Mutating a minibinder against a pentapeptide repeat protein

The target is a pentapeptide repeat-containing protein from Actinomycetes.

Target sequence: MSRSANLAEHDFEDDVAYRALDYTGLDLSGRVVRSLEVEECRFADCDMANVLASQTTVADCTLHNSRMTGSKWPEGVFRDVVFSSCRIDLSSFRFATFRRTVFRDCNLRETDFQDADLRRVRFESCDLRGAQFANAQLGEAKFTDCHLLGIGGVTSLRGAIVDSDDLGGLAYSLAAALGIKITDRRG

Starting binder sequence: ESELGKLSEGEKEEVRKILKEIDEAGDNIADAINDAGDTSADGQETKETVKEINRARNAIRKKLR

The predicted pose of the binder on its target:
């Protein structure tokens, strides 16, 4: 059973490790930290916009209905994590590693996943329009009911699994990657 | 742990490479348990062991900074 977190004792700080805490309704926005470690924590209804958390480990955590807009997690490690109903738009996970991680019902518009290891990650009902995957590893990553229009680095999706209903969003990016010119001229 | 901090930068790098290999092995084990649908007591005990190893490795990694 997790105990309630409070910012007097459990704020995001460099080199700390927090375990089994419930961050509910807290404002963590704008923190700049490195080597933070959170394990077996729950984040619900939190504001984490514009957090910069380098080399941070998030393990066995759930993040729900939280705002992560513009947050950056360079070289982060996410193991056994569920993001549900989060706003993660304009965020960056460059060089991050994800293991057994699910994004469900998330806003991931224009999120930067460059150089991230996303093998076997699940994206379920996510808005990924404009997300960047250049140099990412997406082997066996699974996309179900996602909005994929305008993603970058589409060749990195080698080995990914995409629901047939989501293919329409990929068409433009796949054509562009092959050098196929697309015209809207009718008539 | 202060003894870990006294390693040379070359020695620290060697330890970091070993920790990364252990990371990958632990993740492969957890993935394999999940892929097999193993919810048995043995499977769960193994996953908990991997988590304990992950915690120990993270602690070591921080001491190498």

All structures and binding outcomes here are computed predictions, and none has been measured in an experiment.

The binder's A30, in helix 1, rests against the target's R100. Is A30V a good idea or a bad idea for binding? A good idea: predicted affinity rises. Valine lies against the same arginine, and the binder's R65 gains a contact with target R34. The larger side chain probably covers more of the hydrocarbon stem of R100. This variant becomes the parent, the best design so far, on which the next step builds.

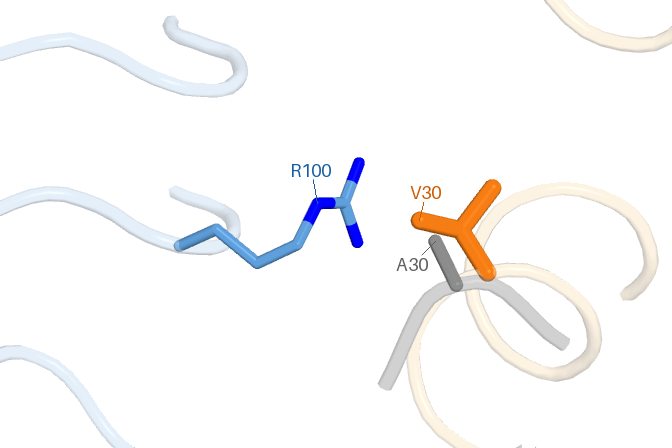
A30V beside target R100, with the old side chain in gray, the new one in orange and the target in blue. These views use one predicted model apiece and draw its polar contacts as dashes; a bond that most other predictions lack is treated as absent in the text.

In helix 2, the binder's N54 only grazes target R79, and its K63 has no lasting contact. Is N54F/K63L a help, a hindrance or neither? A help, by the prediction, and both mutations are kept. F54 settles against R79, L63 stays clear of the target, and the binder's N58 loses its hydrogen bond to target E37. An aromatic ring suits the flat, charged end of an arginine, which may explain the gain, though neither mutation is tested alone.

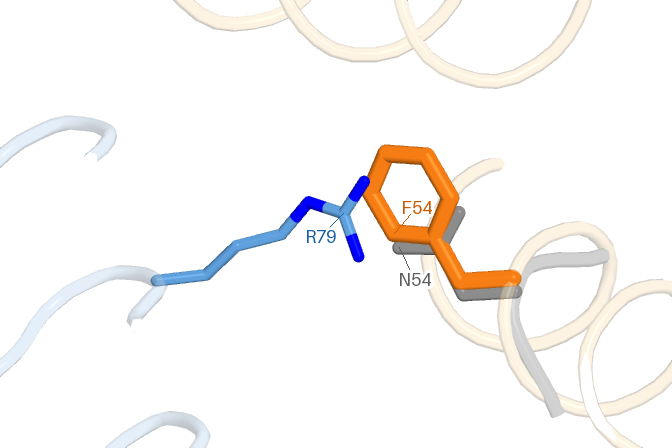
N54F beside target R79.

The binder's E24 forms salt bridges with target R99 and R119, while its R55 pairs with target E39 near target R19. What would you expect E24D/R55Q to do to binding? It is predicted to weaken it greatly, so the parent stays. The shorter D24 keeps R99 but loses R119, Q55 offers E39 only a hydrogen bond, and the binder's K20 ends up near the like charge of R99. Poorer charge pairing on both helices is the likely cause.

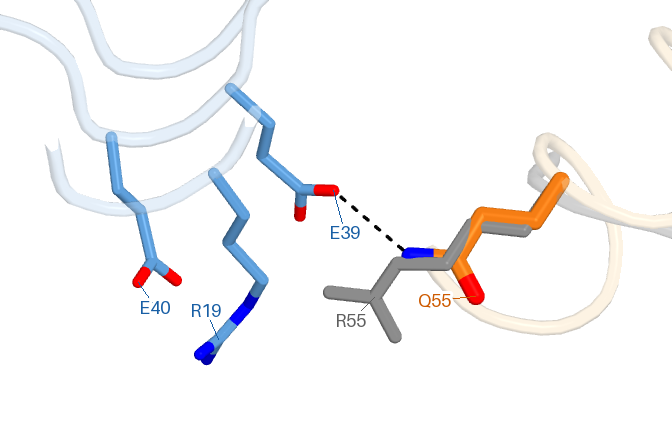
R55Q with target R19, E39 and E40.

The binder's D27 nestles against target R79 and R99 and forms salt bridges with them and with target R100, which the binder's N34 just brushes. Is D27E/N34E a good idea or a bad one? A bad one: predicted binding drops sharply, and the parent stands. The variant cannot be placed reliably on the target, so there are no new contacts to read. Glutamate may be too long for the space at 27, but this step cannot separate the mutations.

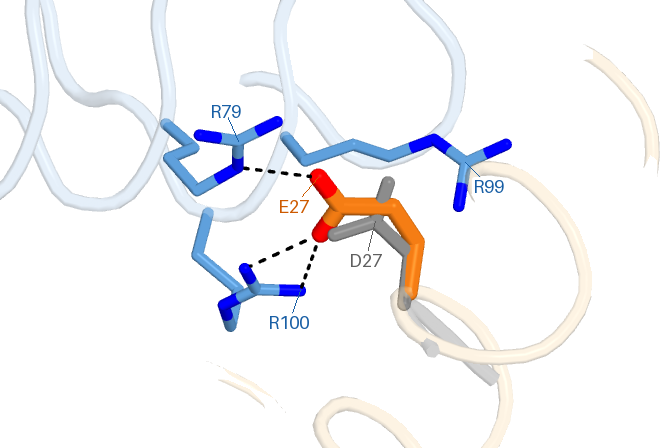
D27E with target R79, R99 and R100.

The binder's D35 makes a salt bridge with target R120, and its K51 makes one with target D60. What is the verdict on D35Q/K51H? A large hindrance to modelled binding, and the pair is dropped. Q35 holds no steady contact and H51 hardly reaches D60. The binder's D31 picks up R120, but that apparently cannot make up for replacing paired charges with largely neutral side chains.

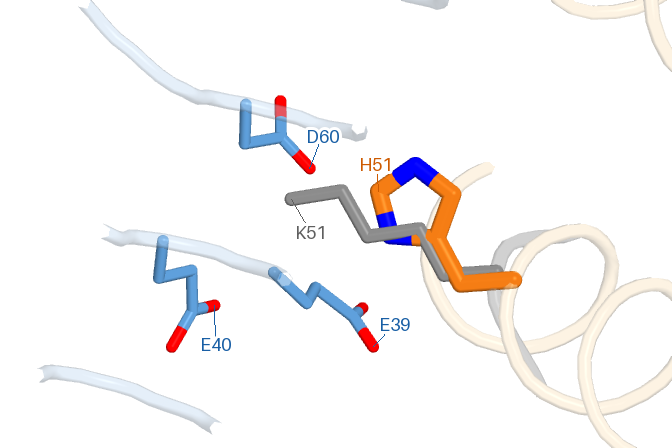
K51H with target E39, E40 and D60.

The binder's F54 lies against target R79. Its last residue, R65, forms a salt bridge with target D15, hydrogen-bonds to target S35 and leans on target R34 despite their like charges. What should F54L/R65I do to binding? The prediction is much weaker binding, so the parent is unchanged. L54 still meets R79 and the binder's N58 regains its hydrogen bond to target E37, but I65 only skims the target's R34, S35 and Q55. Losing the arginine's polar contacts, the aromatic ring or both could be responsible.

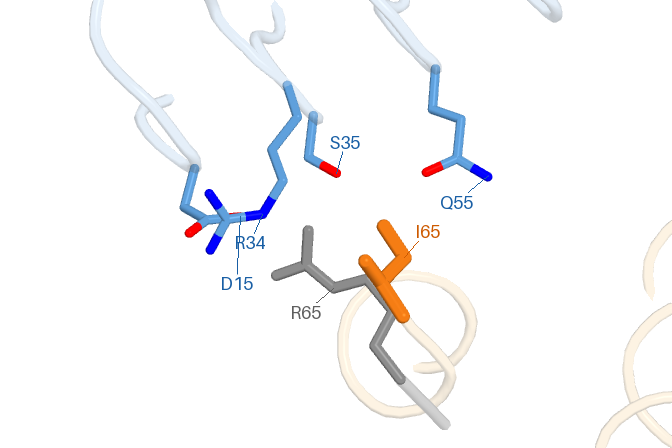
R65I with target D15, R34, S35 and Q55.

With the binder's N34 lightly touching target R100 and its D35 paired with target R120, is N34E/D35E a good idea or a bad idea? A bad idea: computed affinity falls, and neither mutation is kept. E34 sits near target D80, and E35 near target E140, while R120 pairs with the binder's D31 instead. Repulsion between acids is the likely cost. Since E34 is compatible with a defined pose here, suspicion for the D27E/N34E result shifts toward D27E.

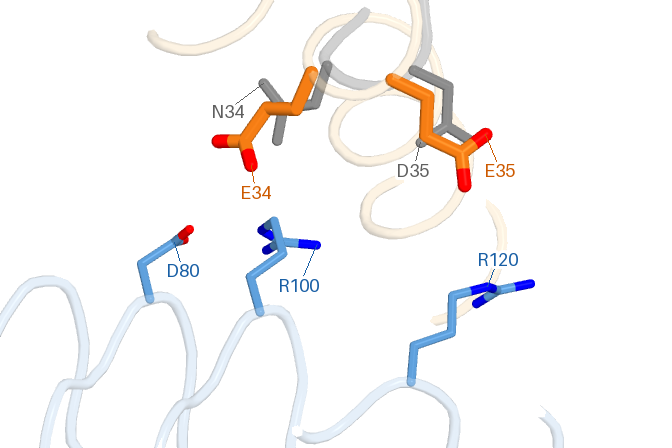
N34E/D35E with target D80, R100 and R120.

The binder's D31 forms a salt bridge with target R100, and its F54 presses on target R79. Does D31N/F54S help, hinder or neither? It hinders predicted binding severely and is set aside. No trustworthy pose emerges, leaving only chemistry to go on. Asparagine removes the charge facing R100, and serine removes most of the surface facing R79, so either could contribute.

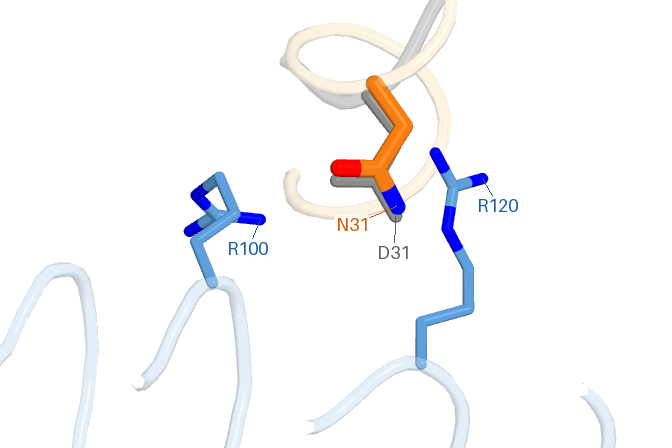
D31N overlaid on the parent's pose, with target R100 and R120.

The binder's D27 sits among target R79, R99 and R100, and its R65 touches target D15, R34 and S35. How would you expect D27W/R65Q to affect binding? Modelled binding becomes far weaker, and the parent remains. The variant finds no dependable position on the target. A bulky, uncharged tryptophan presumably fits poorly in the arginine cluster, and glutamine cannot form a salt bridge with D15, but their shares of the loss are unknown.

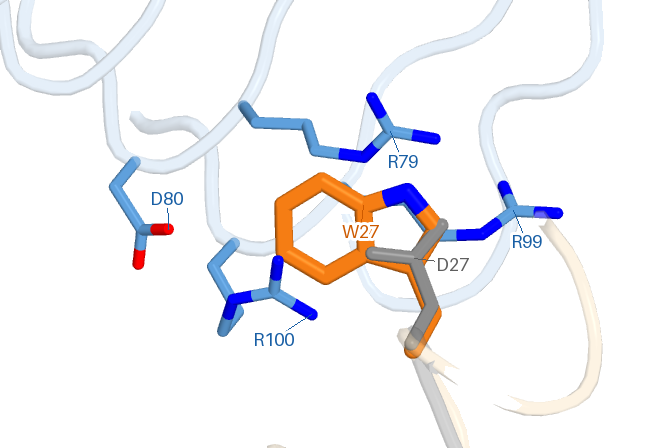
D27W overlaid on the parent's pose, with target R79, D80, R99 and R100.

The binder's K51 and R65 pair with the target's D60 and D15, respectively. Is K51Q/R65T a good move or a bad one? A bad one, as predicted binding drops, and the pair is discarded. Q51 retains a hydrogen bond to D60, while T65 makes only glancing contact with target R34. Neutral polar groups seem to be incomplete substitutes for positive charges facing these acids.

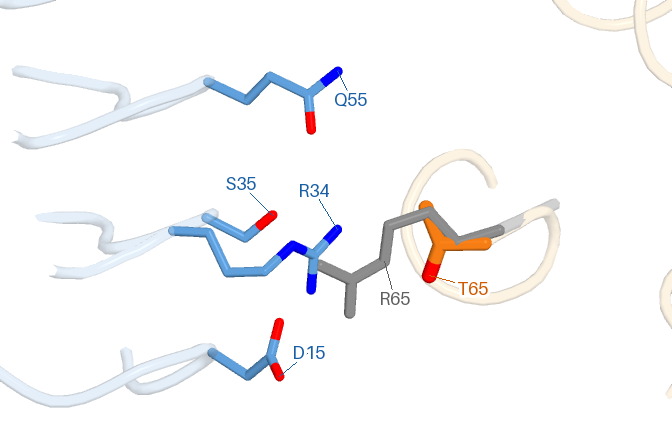
R65T with target D15, R34, S35 and Q55.

The binder's D27 engages target R79, R99 and R100, and its R55 pairs with target E39. Is D27E/R55W a help or a hindrance? A major hindrance in the prediction, so the parent carries on. The pose is too uncertain to show contacts. Tryptophan gives up the charge facing E39, and D27E again accompanies a lost pose, which suggests, without isolating it, that the length of that acid matters.

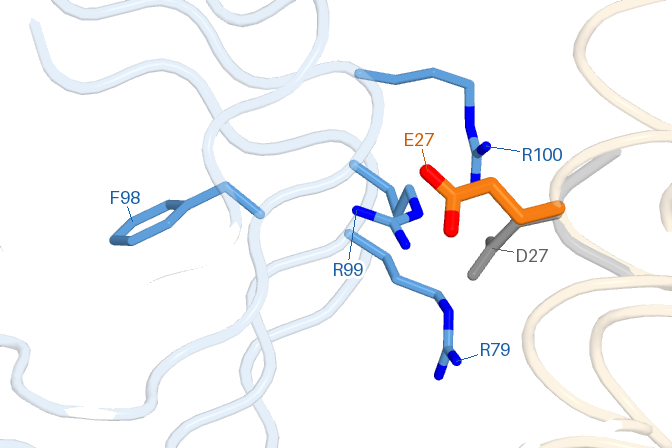
D27E overlaid on the parent's pose, with target R79, F98, R99 and R100.

Neither the binder's S8, in a loop, nor its R57, in helix 2, touches the target consistently in the parent. What, if anything, should S8P/R57T do to binding? It is predicted to strengthen it, and this variant becomes the parent. The new residues make no steady contact either, though the binder's N58 gains a hydrogen bond to the target's own T57. The contacts do not clearly explain the gain. Proline might stiffen the loop, or removing an arginine might ease repulsion from target R79.

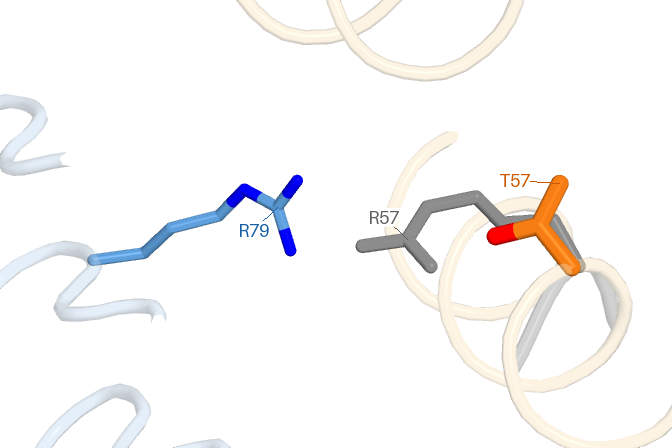
The binder's R57T beside target R79.

The binder's D27 still forms its salt bridges with target R79, R99 and R100. Is D27H, by itself, a good idea or a bad idea? A bad idea: predicted affinity falls steeply, and aspartate is retained. The binder no longer has a reliable pose, and here the loss belongs to position 27 alone. Histidine's mostly neutral ring probably cannot hold the arginines as a compact negative charge does.

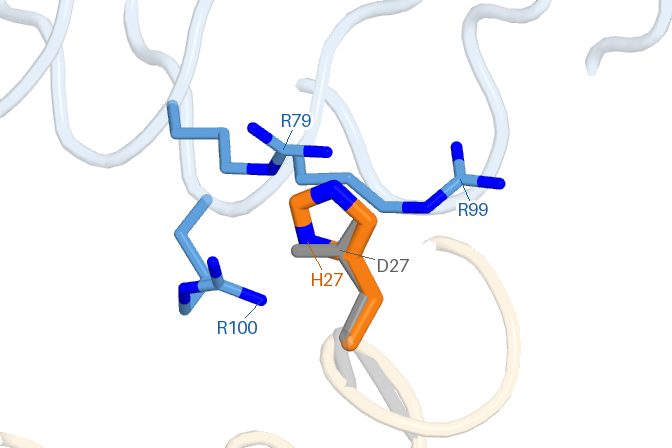
D27H overlaid on the parent's pose, with target R79, R99 and R100.

The binder's N58 rests on target E37 and hydrogen-bonds to target T57. Is N58R a help, a hindrance or neither? Neither, really: computed binding is about the same, and the parent keeps N58. R58 lies against both residues and forms salt bridges with target E37 and E39. It also approaches the positive target R79, and the binder's K62 loses a hydrogen bond to the backbone of target D15. The gains and costs may cancel.

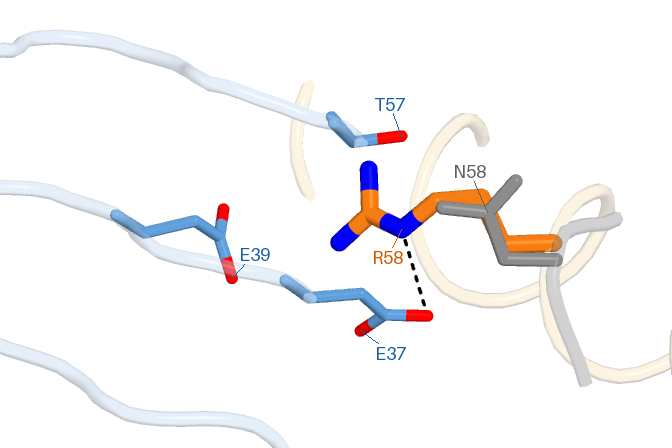
N58R with target E37, E39 and T57.

The binder's Q44, in helix 2, has no regular partner on the target, while its N58 meets target E37 and T57. What would you expect of Q44L/N58R? Probably nothing: predicted binding holds steady, and the parent is unchanged. L44 does not engage the target, and R58 again pairs with target E37 and E39 close to target R79. Comparison with N58R alone suggests that the leucine adds little.

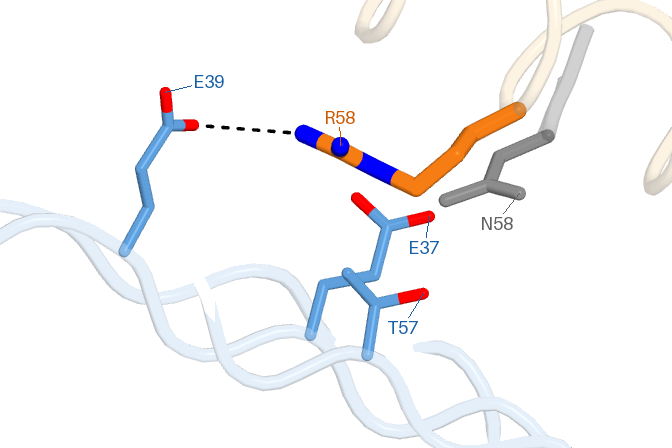
N58R in the Q44L/N58R variant, with target E37, E39 and T57.

With the binder's D27 tucked among target R79, R99 and R100, is D27R a good idea or a bad one? A bad one: modelled binding drops a long way, and the mutation is rejected. No convincing placement is found. The likely reason is that a long, positive side chain both removes the salt bridges and repels the arginines around it.

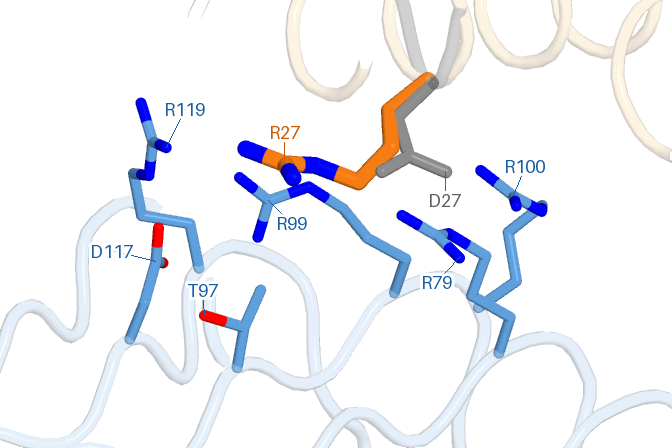
D27R overlaid on the parent's pose, with target R79, T97, R99, R100, D117 and R119.

The best design of the series carries S8P/A30V/N54F/R57T/K63L. It is predicted to bind far better than the starting binder, and its interface is modelled with confidence.

Final binder sequence: ESELGKLPEGEKEEVRKILKEIDEAGDNIVDAINDAGDTSADGQETKETVKEIFRATNAIRKLLR

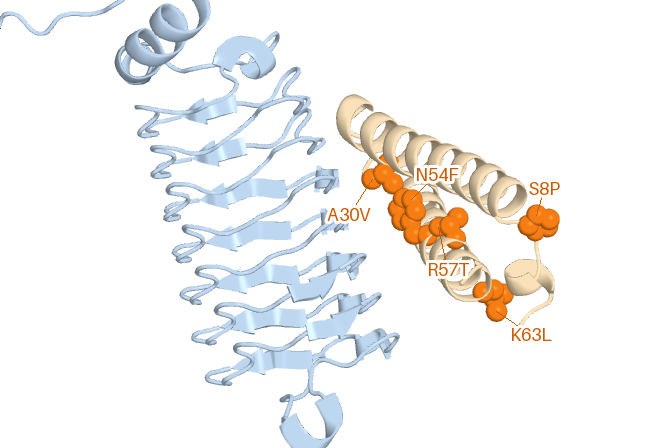
The whole final complex, with the target in pale blue, the binder in pale orange and the side chains that differ from the start as orange spheres.

What does this target want from a binder? The predictions favor acids on helix 1 facing the target's arginines. The clearest case is aspartate at binder position 27, among target R79, R99 and R100. Histidine or arginine alone is very costly there, and every variant with glutamate or tryptophan also fares far worse. The binder's D31 and D35 extend this pairing to target R100 and R120, and its E24 can reach target R99 and R119, though these are only changed alongside other positions.

On helix 2 and the tail, the predictions favor positive side chains facing the target's acids: binder K51 with target D60, binder R55 with target E39, and binder R65 with target D15, again on the evidence of paired mutations. The binder's K62 pairs with target E37 but is never varied. Nonpolar contact with the arginines is favored too, from valine at binder position 30 against target R100 and probably phenylalanine at 54 against target R79. Binder position 58 accepts asparagine or arginine about equally, so extra salt bridges do not guarantee better predicted binding.

The changes to avoid, according to the predictions, are replacing the binder's D27, neutralizing its paired charges, and putting glutamates at 34 and 35 together, where they meet the target's own acids, D80 and E140.